Client: The target is a DUF504 domain-containing protein from a Candidatus Woesearchaeota archaeon: METIVELMNKIKWKEEDKSKFKIAYLDRFKDELQEIKFLDIKEINKFSMIIAMDFGDVEIPLHRIRKVYRDNVCIWKRD

The starting nanobody, numbered sequentially, is: QVQLQESGGGLVQAGGSLRLSCAASGNTDTINWMGWYRQAPGKEREFVAAISTGGSTIYADSVKGRFTISRDNAKNTVYLQMNSLKPEDTAVYYCASGFQNYWGQGTQVTVSS

Folding the sequences together gives this model.
Amino acid sequence: METIVELMNKIKWKEEDKSKFKIAYLDRFKDELQEIKFLDIKEINKFSMIIAMDFGDVEIPLHRIRKVYRDNVCIWKRD
Amino acid sequence: QVQLQESGGGLVQAGGSLRLSCAASGNTDTINWMGWYRQAPGKEREFVAAISTGGSTIYADSVKGRFTISRDNAKNTVYLQMNSLKPEDTAVYYCASGFQNYWGQGTQVTVSS
């Protein structure tokens, strides 16, 4: 299975329309998945991503990402 | 800050080969993926190829099998070997980092028929 880092870079480098992609990550405090648009990602480091939210930028560890969607169809998941 | 410097562009006949280089300098330890885009006159910039520090590669379908991207981590340099060149490969080739949005100034590749 492709790693999350490999997949996110494929989307970044190769996809013409990134608005089709969403990421679901585990919110540690709510113990539930939260969805974000790929285009809200400002930066991807080796171990984390910086995402823009209404209340400001938030750093999320990449290991919390559980699903990736293209046009609302899950194309990648782990547990 | 990171600076990216391309080299190796030039004029070549169709069927020929060129090797582009992109040297990264500055605070390069934050850079994982580096790669190439190209832009022909009057066209949108398009992806060509990218490589990670670990050696994973991504290619555009239009260059797969003809172009090879490689990397020398000790020199922080990425190479694009371009074989079987066609007039359609004529463009300015730009080196870029992944999500850190660093860009080189571009190097012209011209393929004559």

Consultant: All structures and outcomes here are computed predictions; no affinity is measured.

Client: The binder's W33, in CDR1, packs against target N9 and W13. What is your verdict on W33Y: a help, a hindrance or neither?

Consultant: A predicted help, so this design becomes the parent. Tyrosine keeps both contacts, and its smaller ring may fit more comfortably against the target's helix.

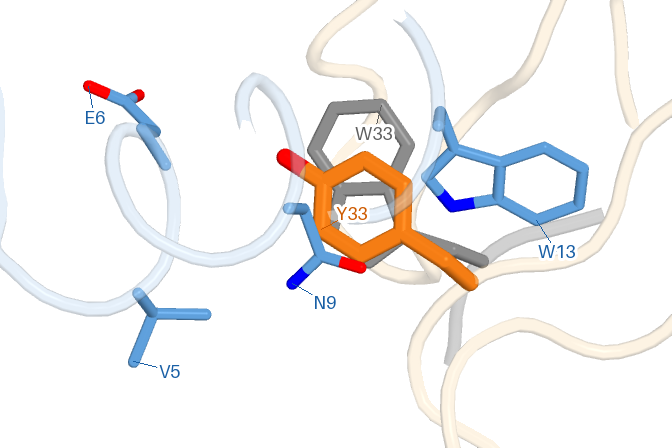
W33Y near target N9 and W13, with the old side chain gray, the new one orange and target residues blue. Each close-up shows one of several predicted models, with close polar atoms joined by dashes; the text follows the consensus of the predictions, so the two can differ.

Client: Is Y33N, replacing that ring beside target N9 and W13, predicted to bind more strongly?

Consultant: No, far more weakly, with no reliable pose. Asparagine is probably too small and polar to cover the target's tryptophan.

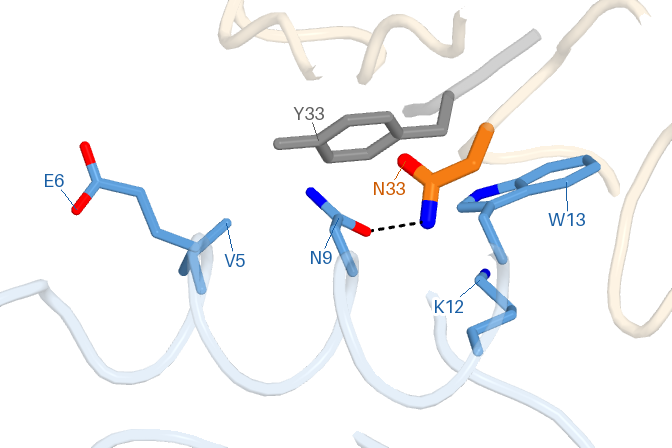
Y33N near target N9, K12 and W13.

Client: Binder F99, in CDR3, touches target K12, F38, I41, E43 and I44. Should F99M go into affinity maturation?

Consultant: Optional; predicted binding seems unaffected, so the parent stays. Methionine keeps only E43, while binder N32 gains contact with target K46. The ring's many contacts appear dispensable.

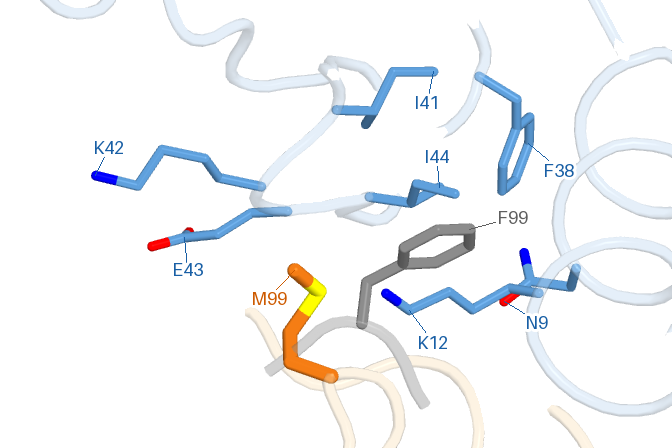
F99M near target K12, F38 and I41 to I44.

Client: Binder S56, in CDR2, hydrogen-bonds to target E6. Does S56F hurt binding?

Consultant: Yes, it is predicted to hurt. Phenylalanine rests against E6 but cannot hydrogen-bond, and a greasy ring is probably a poor neighbor for a carboxylate.

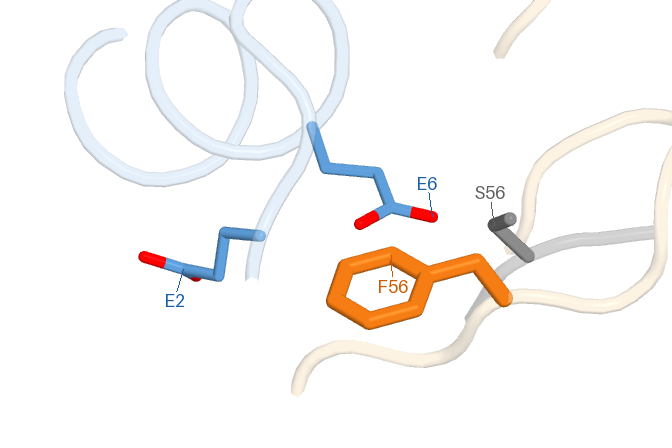
S56F near target E2 and E6.

Client: I only have budget for improvements. Does Y33F+G35K+S56L+I58P qualify? In the parent, Y33 meets target N9 and W13, G35 grazes W13, S56 bonds to E6, and I58 lies against N9, K10 and K14.

Consultant: It doesn't; predicted binding falls sharply, and no dependable pose emerges. Lysine might crowd target W13, or proline might distort CDR2, but no single substitution can be blamed.

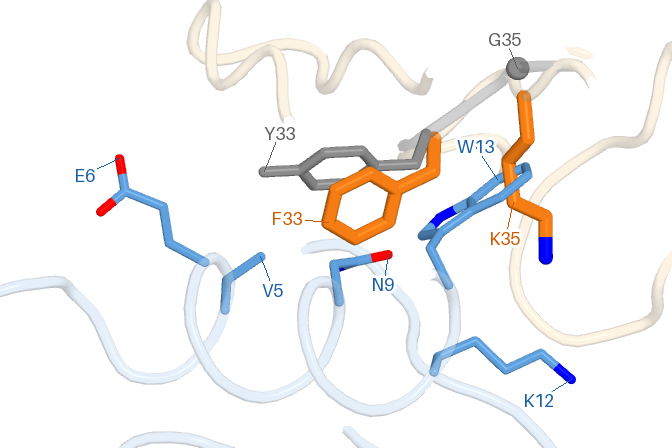
Y33F and G35K, laid onto the parent's pose, near target N9, K12 and W13.

Client: Binder N32, in CDR1, only brushes target V5. What's the outcome of N32D?

Consultant: A predicted improvement, giving a new parent. Aspartate packs against target K46. Their opposite charges plausibly help, although the modelled contact is not a salt bridge.

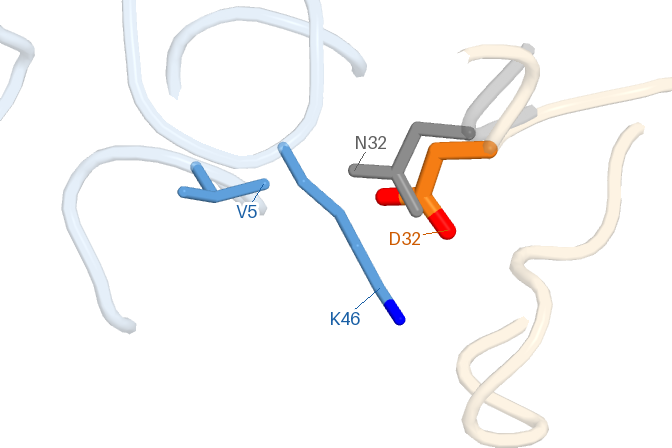
N32D near target V5 and K46.

Client: Binder Q100, in CDR3, rests on target K12. Is Q100L a help, a hindrance or neither?

Consultant: Neither, really, in the prediction, so Q100 stays. Leucine keeps K12 and also reaches target W13, but the extra nonpolar contact brings no evident gain.

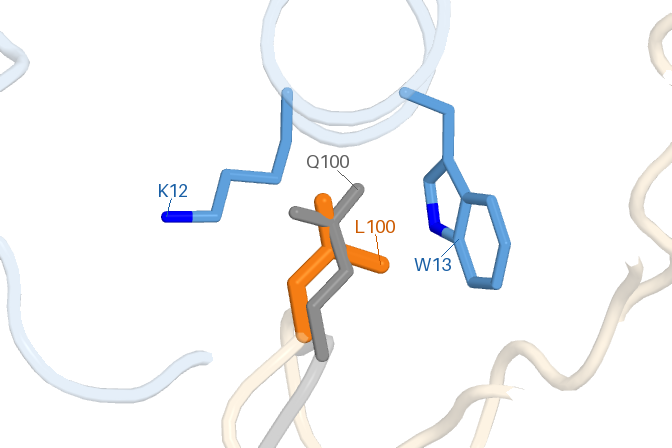
Q100L near target K12 and W13.

Client: Binder I58, in CDR2, sits against target N9, K10 and K14. Is I58Y predicted to bind more strongly?

Consultant: No, much more weakly, and its placement is uncertain. Isoleucine probably fits snugly along the helix, leaving too little room for a ring.

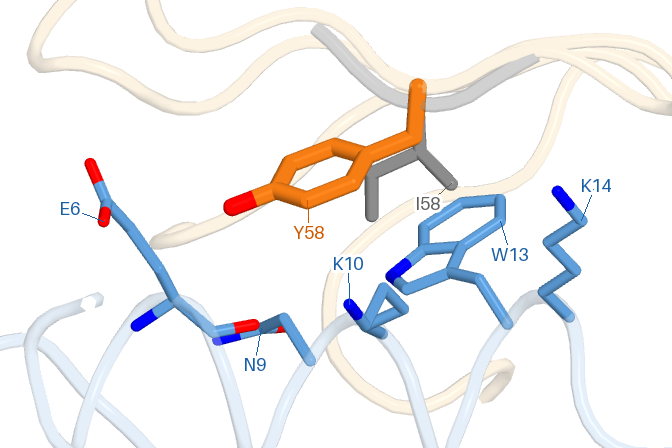
I58Y, laid onto the parent's pose, near target N9, K10, W13 and K14.

Client: Binder T30, in CDR1, skims target N45 and K46. Should T30Q go into maturation?

Consultant: Optional; modelled binding is about the same, and the parent stands. Glutamine packs against N45 and hydrogen-bonds to it, perhaps merely replacing a bond to water.

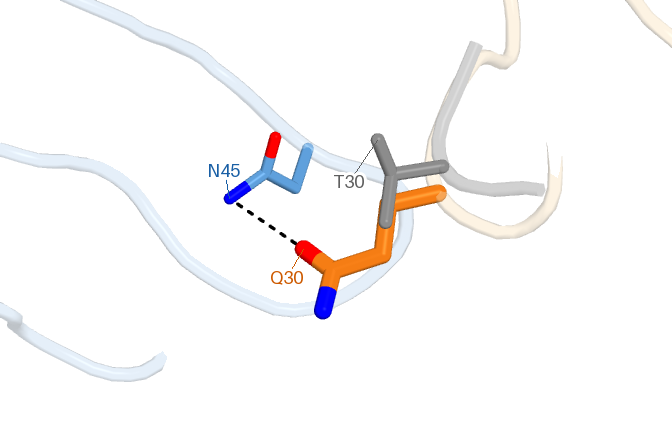
T30Q near target N45.

Client: Does T30N+M34I+Y59Q+Q100Y hurt? The binder's T30 skims target N45 and K46, M34 grazes W13, Y59 makes a backbone hydrogen bond to K14, and Q100 touches K12.

Consultant: Yes, predicted binding drops. The first three positions keep their contacts, but Y100 finds no lasting partner. Binder G98 gains a backbone hydrogen bond to target K12, while binder Y37 loses its bond to the backbone of target W13. These losses may matter, but the cause isn't isolated.

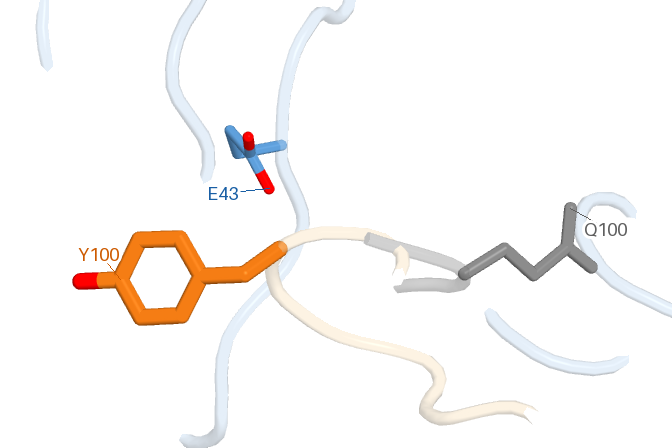
Q100Y near target E43, with the parent laid onto the new pose.

Client: Does D32E+Y33W+F99V+N101L earn a place in my budget? The parent's D32 touches target K46, Y33 meets N9 and W13, F99 spans K12, F38 and I41 to I44, and N101 brushes K42 and E43.

Consultant: It doesn't; predicted binding plunges, with no trustworthy pose to explain why. The design reverses the earlier favorable substitution at 33, but any of the four could contribute.

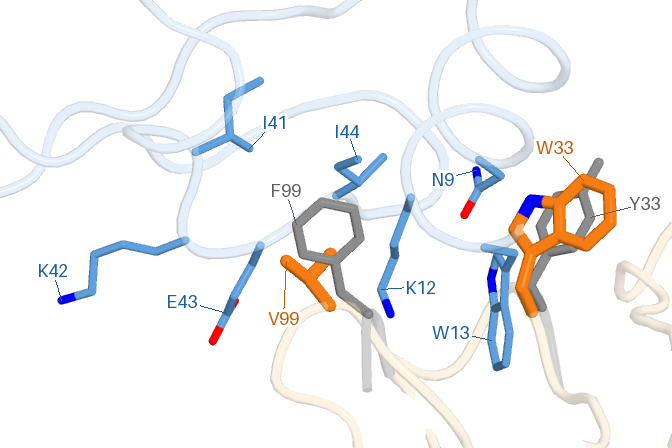
F99V and Y33W near target N9, K12, W13 and I41 to I44.

Client: Binder A50, in CDR2, packs against target W13. What's the outcome of A50L?

Consultant: A large predicted reduction, without a settled pose. Alanine likely leaves room for the target's tryptophan, and leucine would intrude on that space.

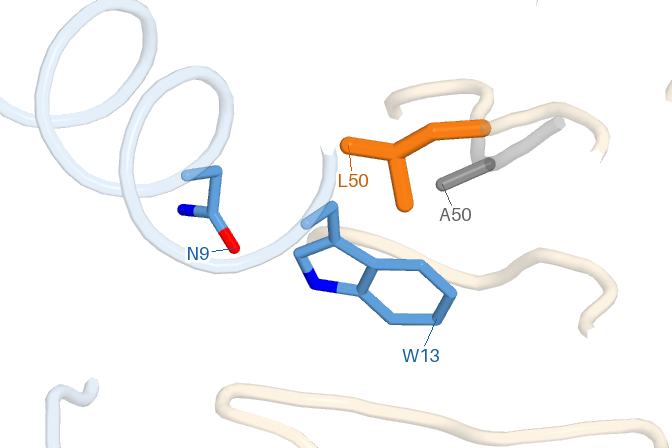
A50L near target N9 and W13.

Client: What is your verdict on T30I+S56T+Y59W+F99K? In the parent, T30 skims target N45 and K46, S56 bonds to E6, Y59's backbone bonds to K14, and F99 covers K12, F38 and I41 to I44.

Consultant: A large predicted help, and this becomes the parent. I30 packs against target N45 and bonds backbone to backbone with K46. T56 only grazes E6, W59 keeps the K14 bond, and K99 touches just E43.

Elsewhere, binder S97 gains a backbone hydrogen bond to target K12, and binder G98 and Q100 pair with the backbones of target I44 and K42. Binder Y37 loses its bond to target W13, Q100 leaves target K12, and binder K64 moves clear of the like-charged target K14. Removing the phenylalanine may let CDR3 lie along the target's strand, but no substitution alone can take the credit.

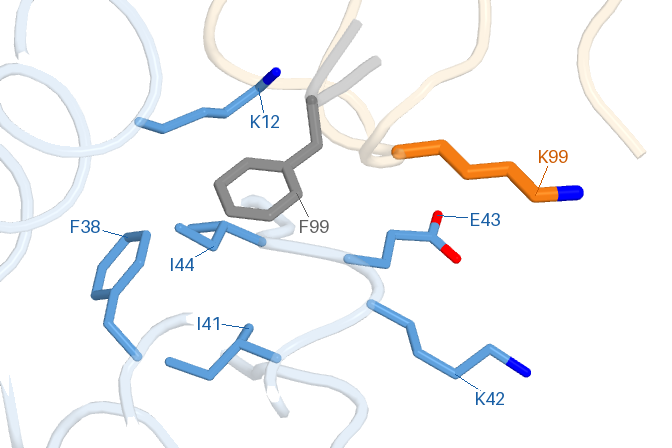
F99K near target K12, F38 and I41 to I44.

Client: Binder Y33 still packs against target N9 and W13. Is Y33W predicted to bind more strongly in this parent?

Consultant: No, far more weakly, and no convincing pose remains. The starting design accommodates tryptophan, so perhaps the rearranged interface is less tolerant of its bulk.

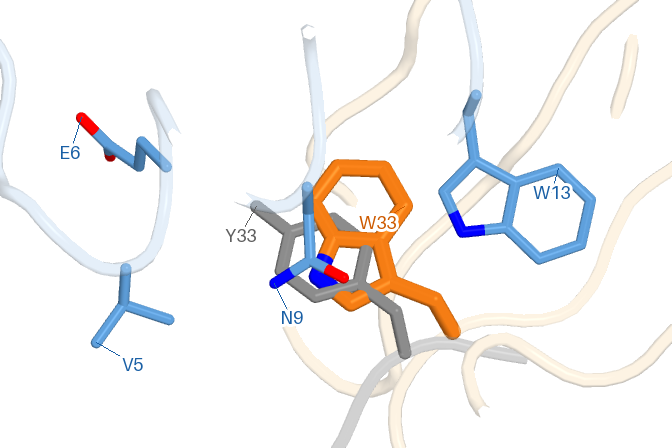
Y33W near target V5, E6, N9 and W13.

Client: Should I30S+D32N+K99F+Q100P go into maturation? The binder's I30 holds target N45 and K46, D32 touches K46, K99 touches E43, and Q100 packs against K42 and bonds to the backbones of I41 and K42.

Consultant: No; it is predicted to undermine binding severely. S30 only skims its partners, N32 still touches target K46, F99 spreads over K12 and I41 to I44, and P100 merely brushes K12. Binder Y37, T56 and G98 gain contacts with target W13, E6 and K12, respectively, but the backbone bonds at binder positions 30, 97 and 100 vanish, as does G98's to target I44. Proline lacks a backbone NH and could disrupt strand pairing, though its effect isn't isolated.

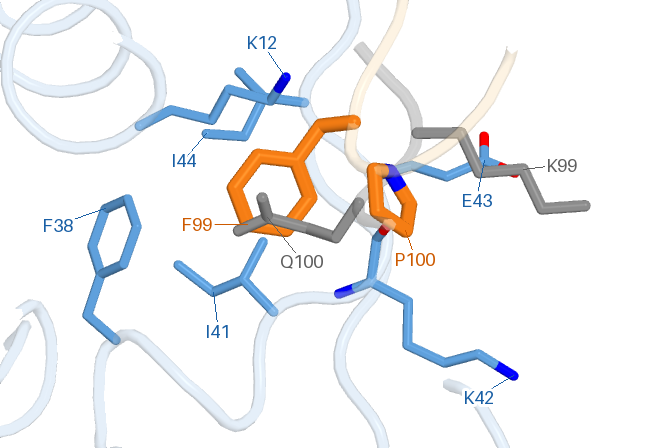
K99F and Q100P near target K12, F38 and I41 to I44.

Client: Binder S97, in CDR3, makes a backbone hydrogen bond to target K12. Does S97T hurt?

Consultant: Yes, badly, according to the prediction. Threonine loses that bond and only grazes target W13. Its extra methyl may push the loop out of position.

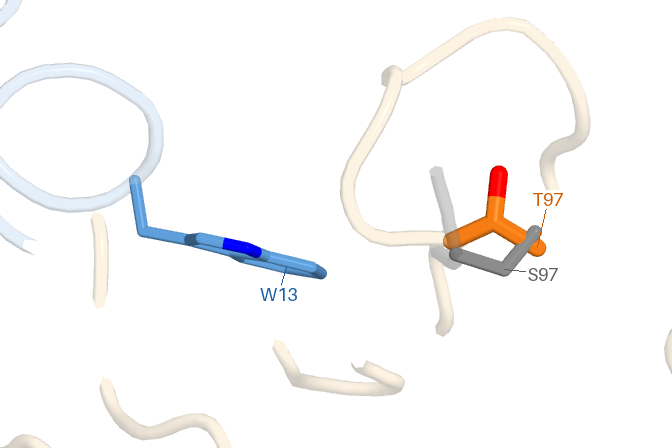
S97T near target W13, with the parent laid onto the new pose.

Client: Which design comes out best overall?

Consultant: The one carrying T30I+N32D+W33Y+S56T+Y59W+F99K, which is predicted to bind far better than the start, with a confidently modelled interface: QVQLQESGGGLVQAGGSLRLSCAASGNTDIIDYMGWYRQAPGKEREFVAAISTGGTTIWADSVKGRFTISRDNAKNTVYLQMNSLKPEDTAVYYCASGKQNYWGQGTQVTVSS

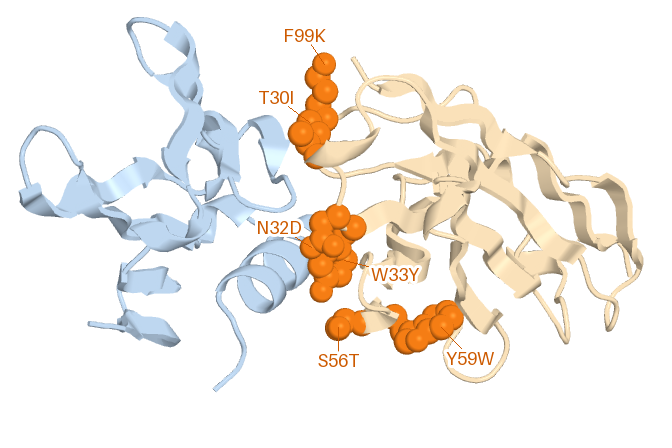
The final complex, with the target pale blue, the binder pale orange and side chains that differ from the start as orange spheres.

Client: What does this target want from a binder?

Consultant: The predictions favor a close fit around target W13, supplied by binder Y33, Y37, F47, A50, I58 and A96. That means tyrosine at 33, a small side chain at 50 and a compact hydrophobic one at 58. Beside this pocket, target K14 takes a backbone hydrogen bond from binder W59 and a salt bridge from binder D61.

They also favor backbone pairing with the target's stretch from I41 to K46, through binder I30, G98 and Q100, with serine at 97 and aspartate at 32. Position 99 needs no ring; lysine beside target E43 serves in the best design.

The predictions argue against more bulk at 50, 58 or 97, asparagine or tryptophan at 33, phenylalanine at 56 and, less certainly, proline at 100. Extra side-chain contacts alone do not reliably raise predicted binding.